# Editing a minibinder against a Legionella metal-binding protein

Our target is a metal-binding protein from Legionella.

Target sequence: MKICLKTLAKEANAQSFAIRLDHRLPPHVDGVCQLVCDIQVEERNDYYLLSLQARGDVRIICQRCLTAFPFLYENQTQIAICSQDEIAERLMEQYECIVLPGSQVDLTEILIDDLYLFTPEKHENLEDCDVETRSFIHEENEMHS

Starting binder: MRITVFKRNGRWRAKVYIPGSRYVQYYTKLVRAILQKLRGYRDEEELEEALASQVVRFFLLRYAEERQ

This is the structural model for those sequences.
């Protein structure tokens, strides 16, 4: 889903979108990912500031036990978008930066990056894994109770 | 795809050019997440190599599904 930064920058309020992600998802994210995204764009002198809040229910395939579990995903991202590397080099102390020609950005790509970065690859607690996997791991960590 | 890992103002960053997307992105969040998983490095050069390797691995996993 491509968005026009120039158009969104004219909106006074954040815009809300429902987006369906079903391609190039992280291998530990099961099936289709449905997100609600709140988007705000501010035009600055030589860059746009994109503020993105995304949330939704994500199913995670635990990479330890291969059992799927639900995860309540929520993430906030700010990205400075500019036309030149020199501008990004100034801004990178404050923001993640994208350098691209023009004012259109692919929201899908940003959301997929954030899914890779901010979703767990396995159960937070070993106790949530299946019994066979837990028994193997306990044996490796020796006999403790 | 071209990936450069560098340190600026005490922070590690990655600059990534992805030809299919025709843009460059500077990553800080990815680098921070990877650094939390890296331990035991005493030498900054060894840390840089490990970090670069993990960043490359992250993008290889992401783009393996494109089959191109």
């Amino acid at each position: 889903m491509k968005i026009c930064l120039k158009t969104l920058a004219k909106e006074a309020n954040a815009q809300s979108f429902a987006i369906r992600l079903d391609h190039r998802l992280p291998p530990h994210v099961d099936g289709v990912c449905q997100l609600v995204c709140d988007i705000q764009v501010e035009e600055r002198n030589d860059y746009y500031l994109l503020s993105l809040q995304a949330r939704g229910d994500v199913r995670i395939i635990c990479q330890r036990c291969l059992t799927a579990f639900p995860f309540l995903y929520e993430n906030q991202t700010q990205i400075a978008i500019c036309s030149q590397d020199e501008i990004a080099e100034r801004l990178m102390e404050q923001y993640e930066c994208i350098v691209l020609p023009g004012s259109q950005v692919d929201l899908t790509e940003i959301l997929i990056d954030d899914l890779y970065l901010f979703t767990p690859e396995k159960h937070e607690n070993l106790e949530d894994c299946d019994v066979e996997t837990r028994s193997f791991i306990h044996e490796e960590n020796e006999m403790h109770s | 795809m071209r990936i450069t890992v560098f340190k600026r103002n005490g922070r590690w960053r990655a600059k990534v050019y992805i030809p299919g997307s025709r843009y460059v992105q500077y990553y800080t969040k990815l680098v921070r997440a990877i650094l939390q998983k890296l331990r035991g490095y005493r030498d900054e050069e060894e840390l840089e190599e490990a970090l670069a390797s993990q960043v490359v691995r992250f993008f290889l996993l992401r783009y393996a599904e494109e089959r191109q």

Every structure and every change in binding I describe is a computer prediction, and none comes from an experiment.

## Strand 3 and the start of helix 1

Step 1 makes the binder edits Q25W, T28K and K29D, and I'd call them a predicted loser for binding the target. In the starting design, our template, binder Q25 rests on target I98, while binder T28 and K29 make backbone hydrogen bonds to target E96. The variant has no reliable placement on the target. Aspartate may be repelled by that glutamate, but I can't separate it from the other edits.

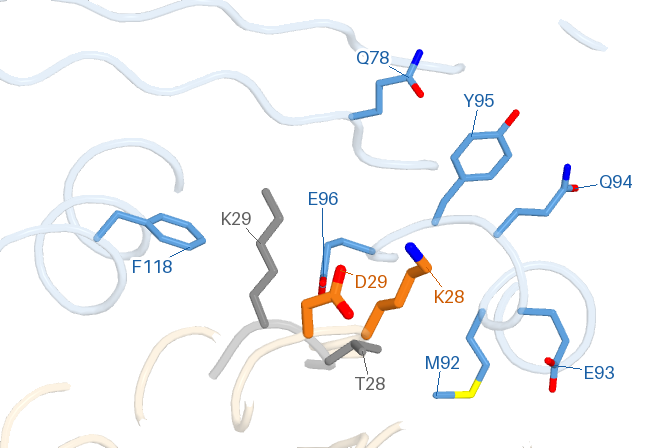
K29D and T28K, with old side chains in gray, new ones in orange, and target residues, including Y95, E96 and F118, in blue. These views use one predicted model apiece and draw its polar contacts as dashes; the text counts only contacts that most of the models share.

In step 2, as a result of Y26I, L30F and R62H, predicted affinity decreases. Binder Y26 normally lies across target A88, M92, C97 and V99, binder L30 touches target L117, and binder R62 forms salt bridges with target E109 and D113. No dependable complex emerges, so I can only suspect the loss of a broad ring or a positive charge. We keep the template.

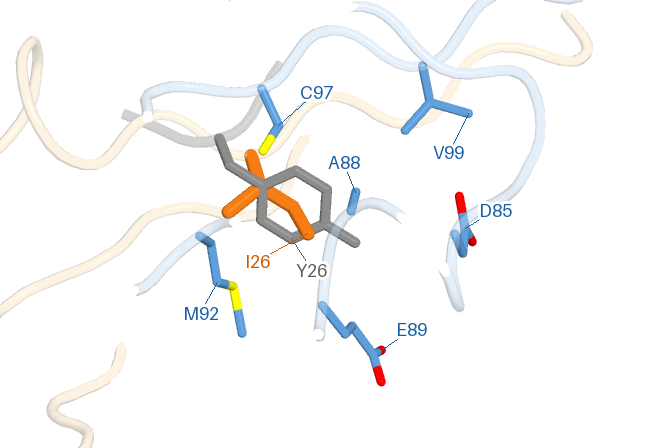
Y26I among target A88, M92, C97 and V99.

## Helix 2 and the contacts around target M92 and E96

Step 3 combines R8E, N9S, K29M and R62F, which seem to diminish modelled affinity, so we drop them. In the template, binder R8 leans on target E89 and M92, and binder N9 hydrogen-bonds to target E93. Where the variant sits is uncertain. It gives up three positive charges against an acidic surface, which plausibly hurts, and phenylalanine cannot replace the salt bridges of binder R62.

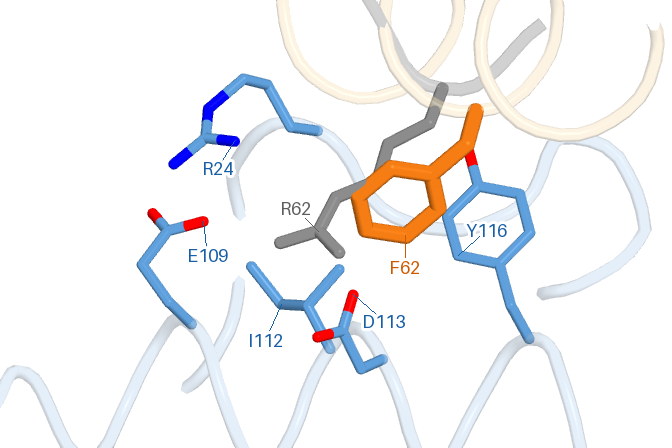
R62F, with the variant laid onto the earlier design's pose, near target E109, D113 and Y116.

Step 4 brings R13N, V24E, K29Y and R62A, a set I'd call a loser for predicted binding. Binder R13 had hydrogen-bonded to the backbone of target M92, and binder K29 to target T77. I have no trustworthy new contacts to compare. Binder R62 has now gone in three weaker variants, which is suggestive, though it never changes alone. The template stands.

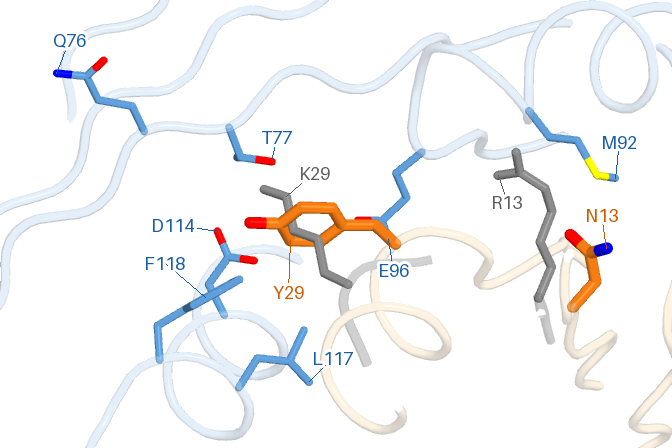
K29Y and R13N beside target T77, M92, E96 and F118.

At step 5, as a result of R13H, V24I and K29S, computed affinity holds. Binder H13 stays against target M92 without arginine's hydrogen bond, and binder I24 loses valine's backbone pairing with target V99. In possible compensation, binder S29 adds a hydrogen bond to target E96, and binder K15 gains a salt bridge with target E89. The template is unchanged, but its lysine at 29 looks dispensable.

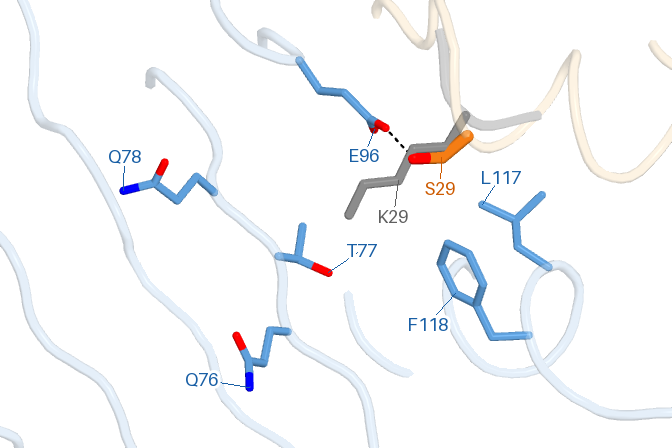
K29S with target T77, E96 and F118.

Step 6, with R13K, Q25T, F58I and E65G, seems to leave predicted affinity intact. Binder K13 reproduces arginine's contacts with target M92, and binder I58 still meets target Y116, suggesting that an aromatic ring is optional there. Binder T25 only grazes target I98, and binder G65 gives up a marginal contact with target R24. None of these is carried forward.

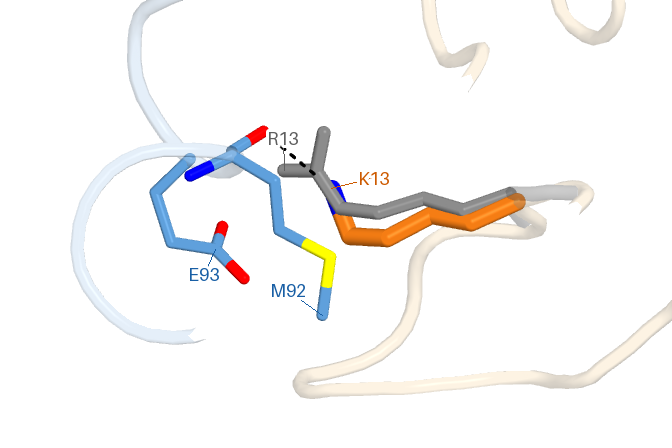
R13K next to target M92 and E93.

## The strand pairing and the surface around target D113

Step 7 tries Y23R, V24P, Q25Y and E65R, and I'd call the combination a predicted loser for binding. Binder Y23 had covered target I98 and L100, while binder V24 paired backbone to backbone with target V99. Proline lacks an amide hydrogen and fits strands poorly, so it may disrupt that pairing. This remains a guess, since the variant finds no convincing position, and we stay with the template.

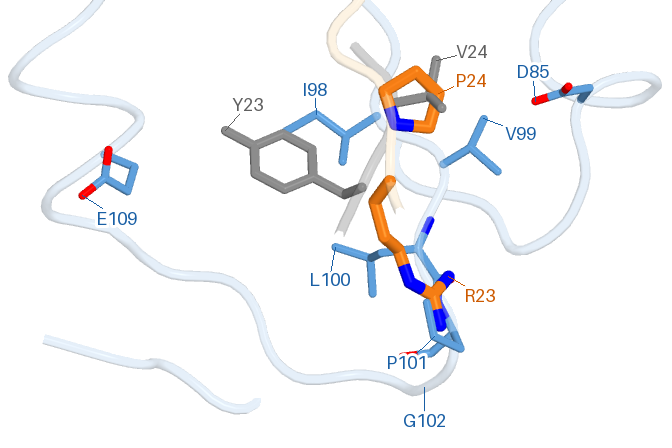
Y23R and V24P, with the variant overlaid on the earlier design's pose, alongside target I98, V99 and L100.

In step 8, as a result of Q25K and A33I, predicted affinity increases. Binder K25 keeps glutamine's contact with target I98 and adds a salt bridge to target D113. Lysine suits such a spot, with a greasy stem and a charged tip. Meanwhile binder I33 reaches target L117, where alanine made no lasting contact. Either edit could be responsible, and both enter the template.

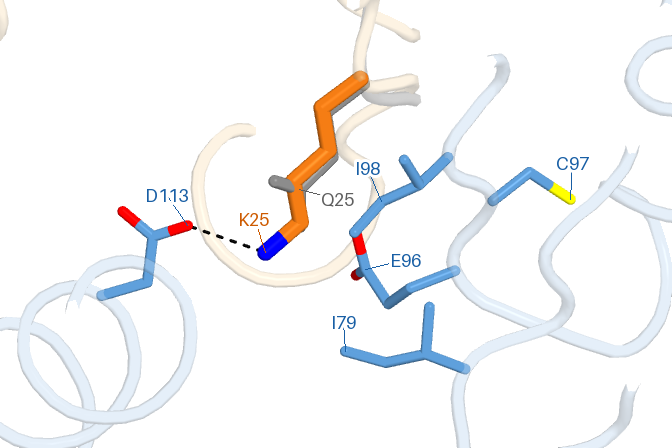
Q25K with target E96, I98 and D113.

Step 9 pairs R62K with Y63L, which seems to preserve computed affinity. Binder K62 retains target D113 and Y116 but lets go of target E109 and I112. Binder L63 loses tyrosine's contacts with target R24 and E109. New packing may offset this, as binder F58 reaches target L117 and binder L61 meets target P27 and Y116. We adopt neither edit.

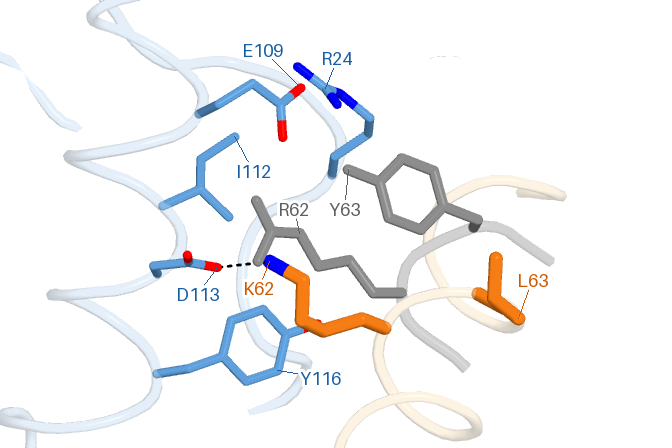
R62K and Y63L near target R24, E109, D113 and Y116.

Step 10 makes V24I and L61R, which I'd call a big winner for predicted binding, and both join the template. Their own contacts don't explain it: binder I24 pairs with target V99 just as valine did, and binder position 61 has no stable contact before or after. Elsewhere, binder Y26 gains a hydrogen bond to target D85, binder K29 touches target L117, and binder K37 forms a salt bridge with target E121. The effect may be indirect.

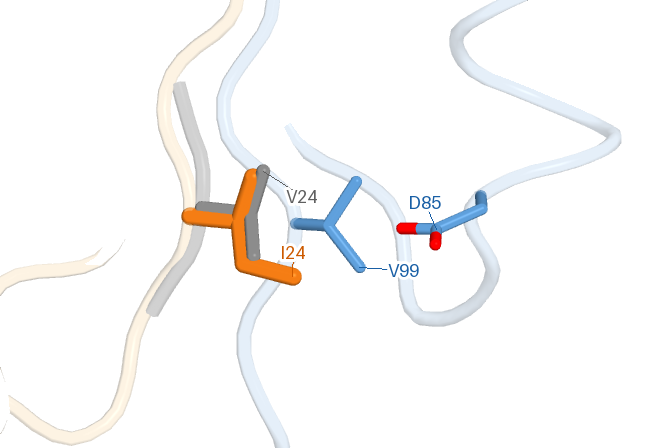
V24I beside target D85 and V99.

## The two helices and strand 1

At step 11, as a result of R13H, T28K, K29A and A64P, modelled affinity rises, giving us a new template. Binder K28 now lies along target E93, Q94 and Y95, and both it and binder A29 keep their backbone bonds to target E96. The alanine touches target F118 in place of lysine's packing on target E96 and L117. Binder H13 stays on target M92 without arginine's polar contacts, and binder P64 makes no steady contact. The added surface at 28 may help, but T28K also appears in the weaker variant of step 1, so context probably matters.

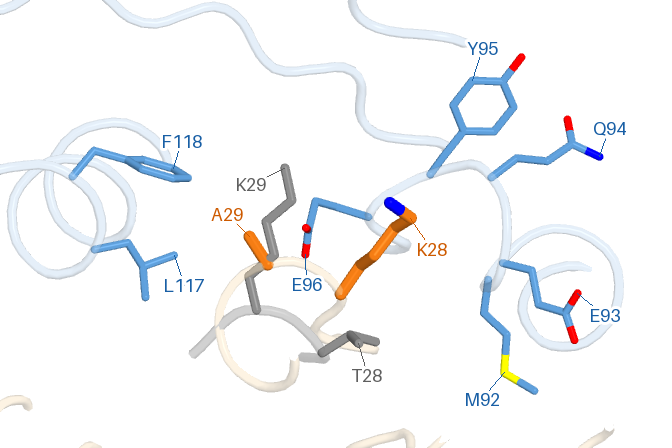
T28K and K29A with target E93, Q94, Y95, E96 and F118.

Step 12 introduces K28N and R62Y, which seem to diminish predicted affinity sharply. Binder N28 trades lysine's packing for hydrogen bonds to the backbone of target M92 and Y95. Binder Y62 finds target P27 and E121 but forfeits the salt bridges to target E109 and D113, and binder Y26 loses its hold on target D85. The new hydrogen bonds apparently don't repay those losses, so the template stays.

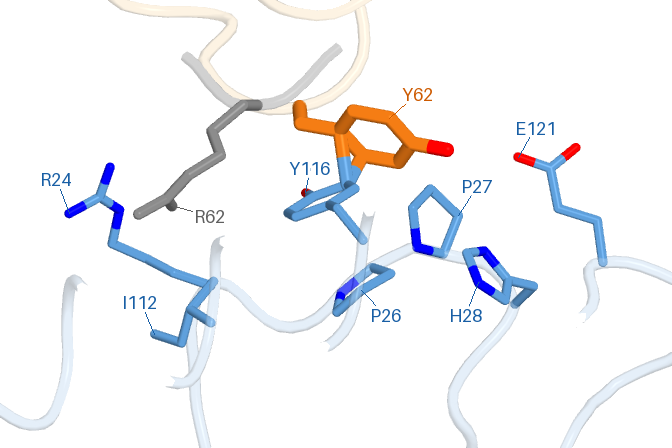
R62Y among target P27, I112, Y116 and E121.

For step 13 we have R8E, E45D and F59A, and I'd call them a predicted winner for binding the target. The contacts offer little explanation. Binder E8 still touches target M92, but a salt bridge with target E89 becomes a meeting of like charges. Binder positions 45 and 59 have no persistent target contact in either form. Binder K28 does add packing on target E96, and binder R61 a backbone hydrogen bond to target Y116. All three edits go forward.

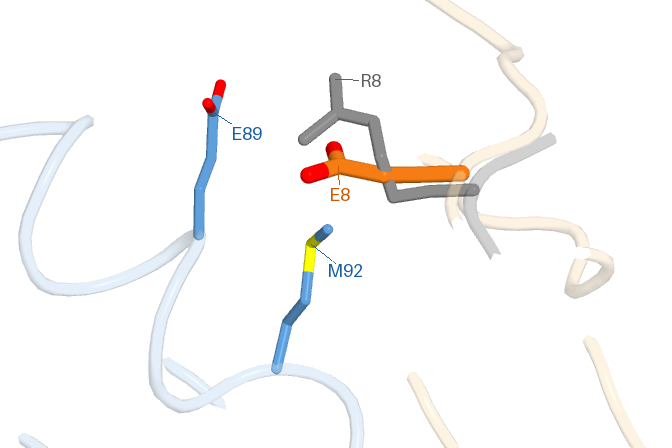
R8E next to target E89 and M92.

## The side chains facing target I98

In step 14, as a result of R22W and Y23R, computed affinity falls steeply. Binder R22 had only brushed the target, but binder Y23 lay on target I98 and L100, and neither replacement keeps a steady contact. Binder Y26 also stops packing against target D85. I suspect a charged side chain is a poor match for that hydrophobic patch. We discard both edits.

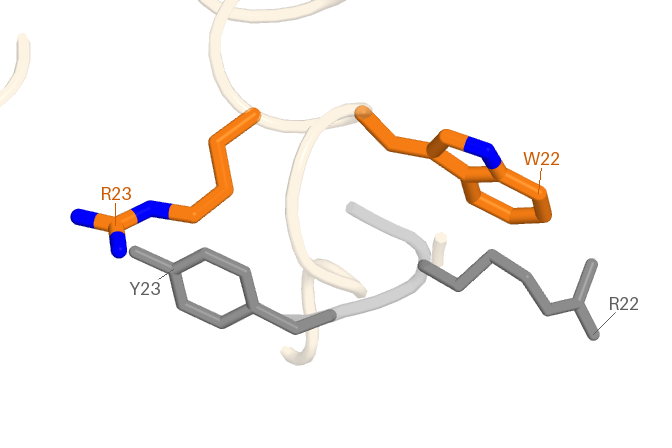
Y23R and R22W, with the old binder laid onto the new pose and no target residue close enough to be drawn.

Step 15 applies I3V, S21T and Y23I, which seem to leave expected affinity intact. Binder positions 3 and 21 make no regular target contact, and binder I23 only skims target I98, V99 and L100. Binder K25 slips off target I98, but binder K15 and R61 gain salt bridges with target E89 and E121, respectively. Position 23 may therefore tolerate a smaller hydrophobic residue, though the template remains as it is.

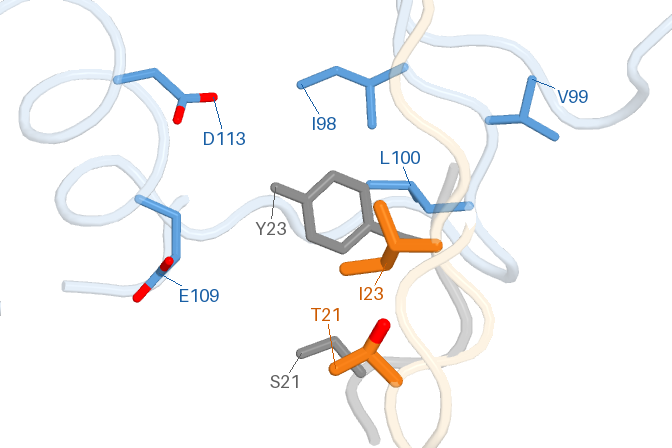
Y23I and S21T alongside target I98, V99 and L100.

Step 16 makes K25R and L30Y, a pair I'd call a heavy loser for predicted binding. The local contacts don't account for it: binder R25 keeps target I98 and D113 and adds a salt bridge to target E96, while binder Y30 touches target L117 as leucine did. However, binder Y26 loses its hydrogen bond and packing with target D85. Perhaps the bulkier side chains shift the whole binder. Neither is kept.

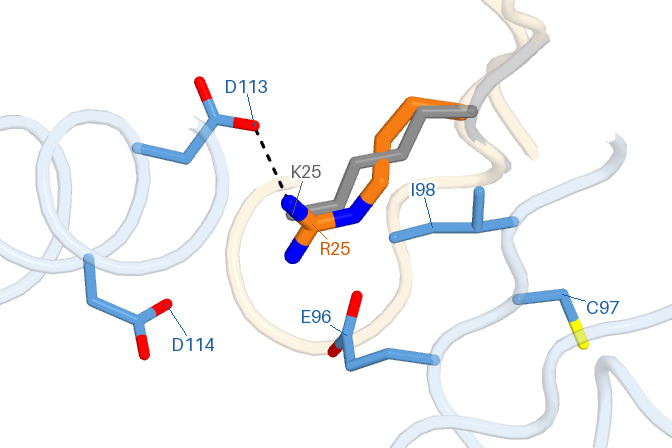
K25R with target E96, I98 and D113.

## The whole interface

The best design overall is the template from step 13, predicted to bind far better than the start, with a confidently modelled interface. It carries R8E, R13H, V24I, Q25K, T28K, K29A, A33I, E45D, F59A, L61R and A64P.

Final binder: MRITVFKENGRWHAKVYIPGSRYIKYYKALVRIILQKLRGYRDEDELEEALASQVVRFALRRYPEERQ

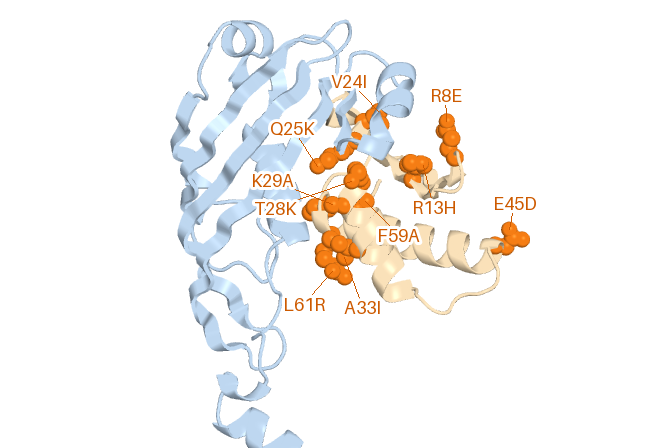
The final complex, with the target in pale blue, the binder in pale orange, and side chains that differ from the start as orange spheres.

So what does this target want? The predictions favor a binder strand that pairs through I24 and Y26 with the backbone of target V99 and C97. They favor tyrosine at binder 26, covering the patch around target M92 and reaching target D85; its packing on D85 disappears in every steep decline. Hydrophobic side chains suit binder 23 near target I98 and L100, binder 30 and 33 on target L117, and binder 58 on target Y116.

Around that core, the predictions favor lysine at binder 25 and a positive residue at binder 62, both facing target D113. Lysine also suits binder 28, lying along target E93 to E96, while binder 29 can be small.

The cautions are tentative, because the edits all come in groups. I'd avoid removing the charge at binder 62, or placing arginine at 23, proline at 24 or aspartate at 29. I'd also avoid enlarging binder 25 and 30 together, which lowers predicted affinity even with an extra salt bridge.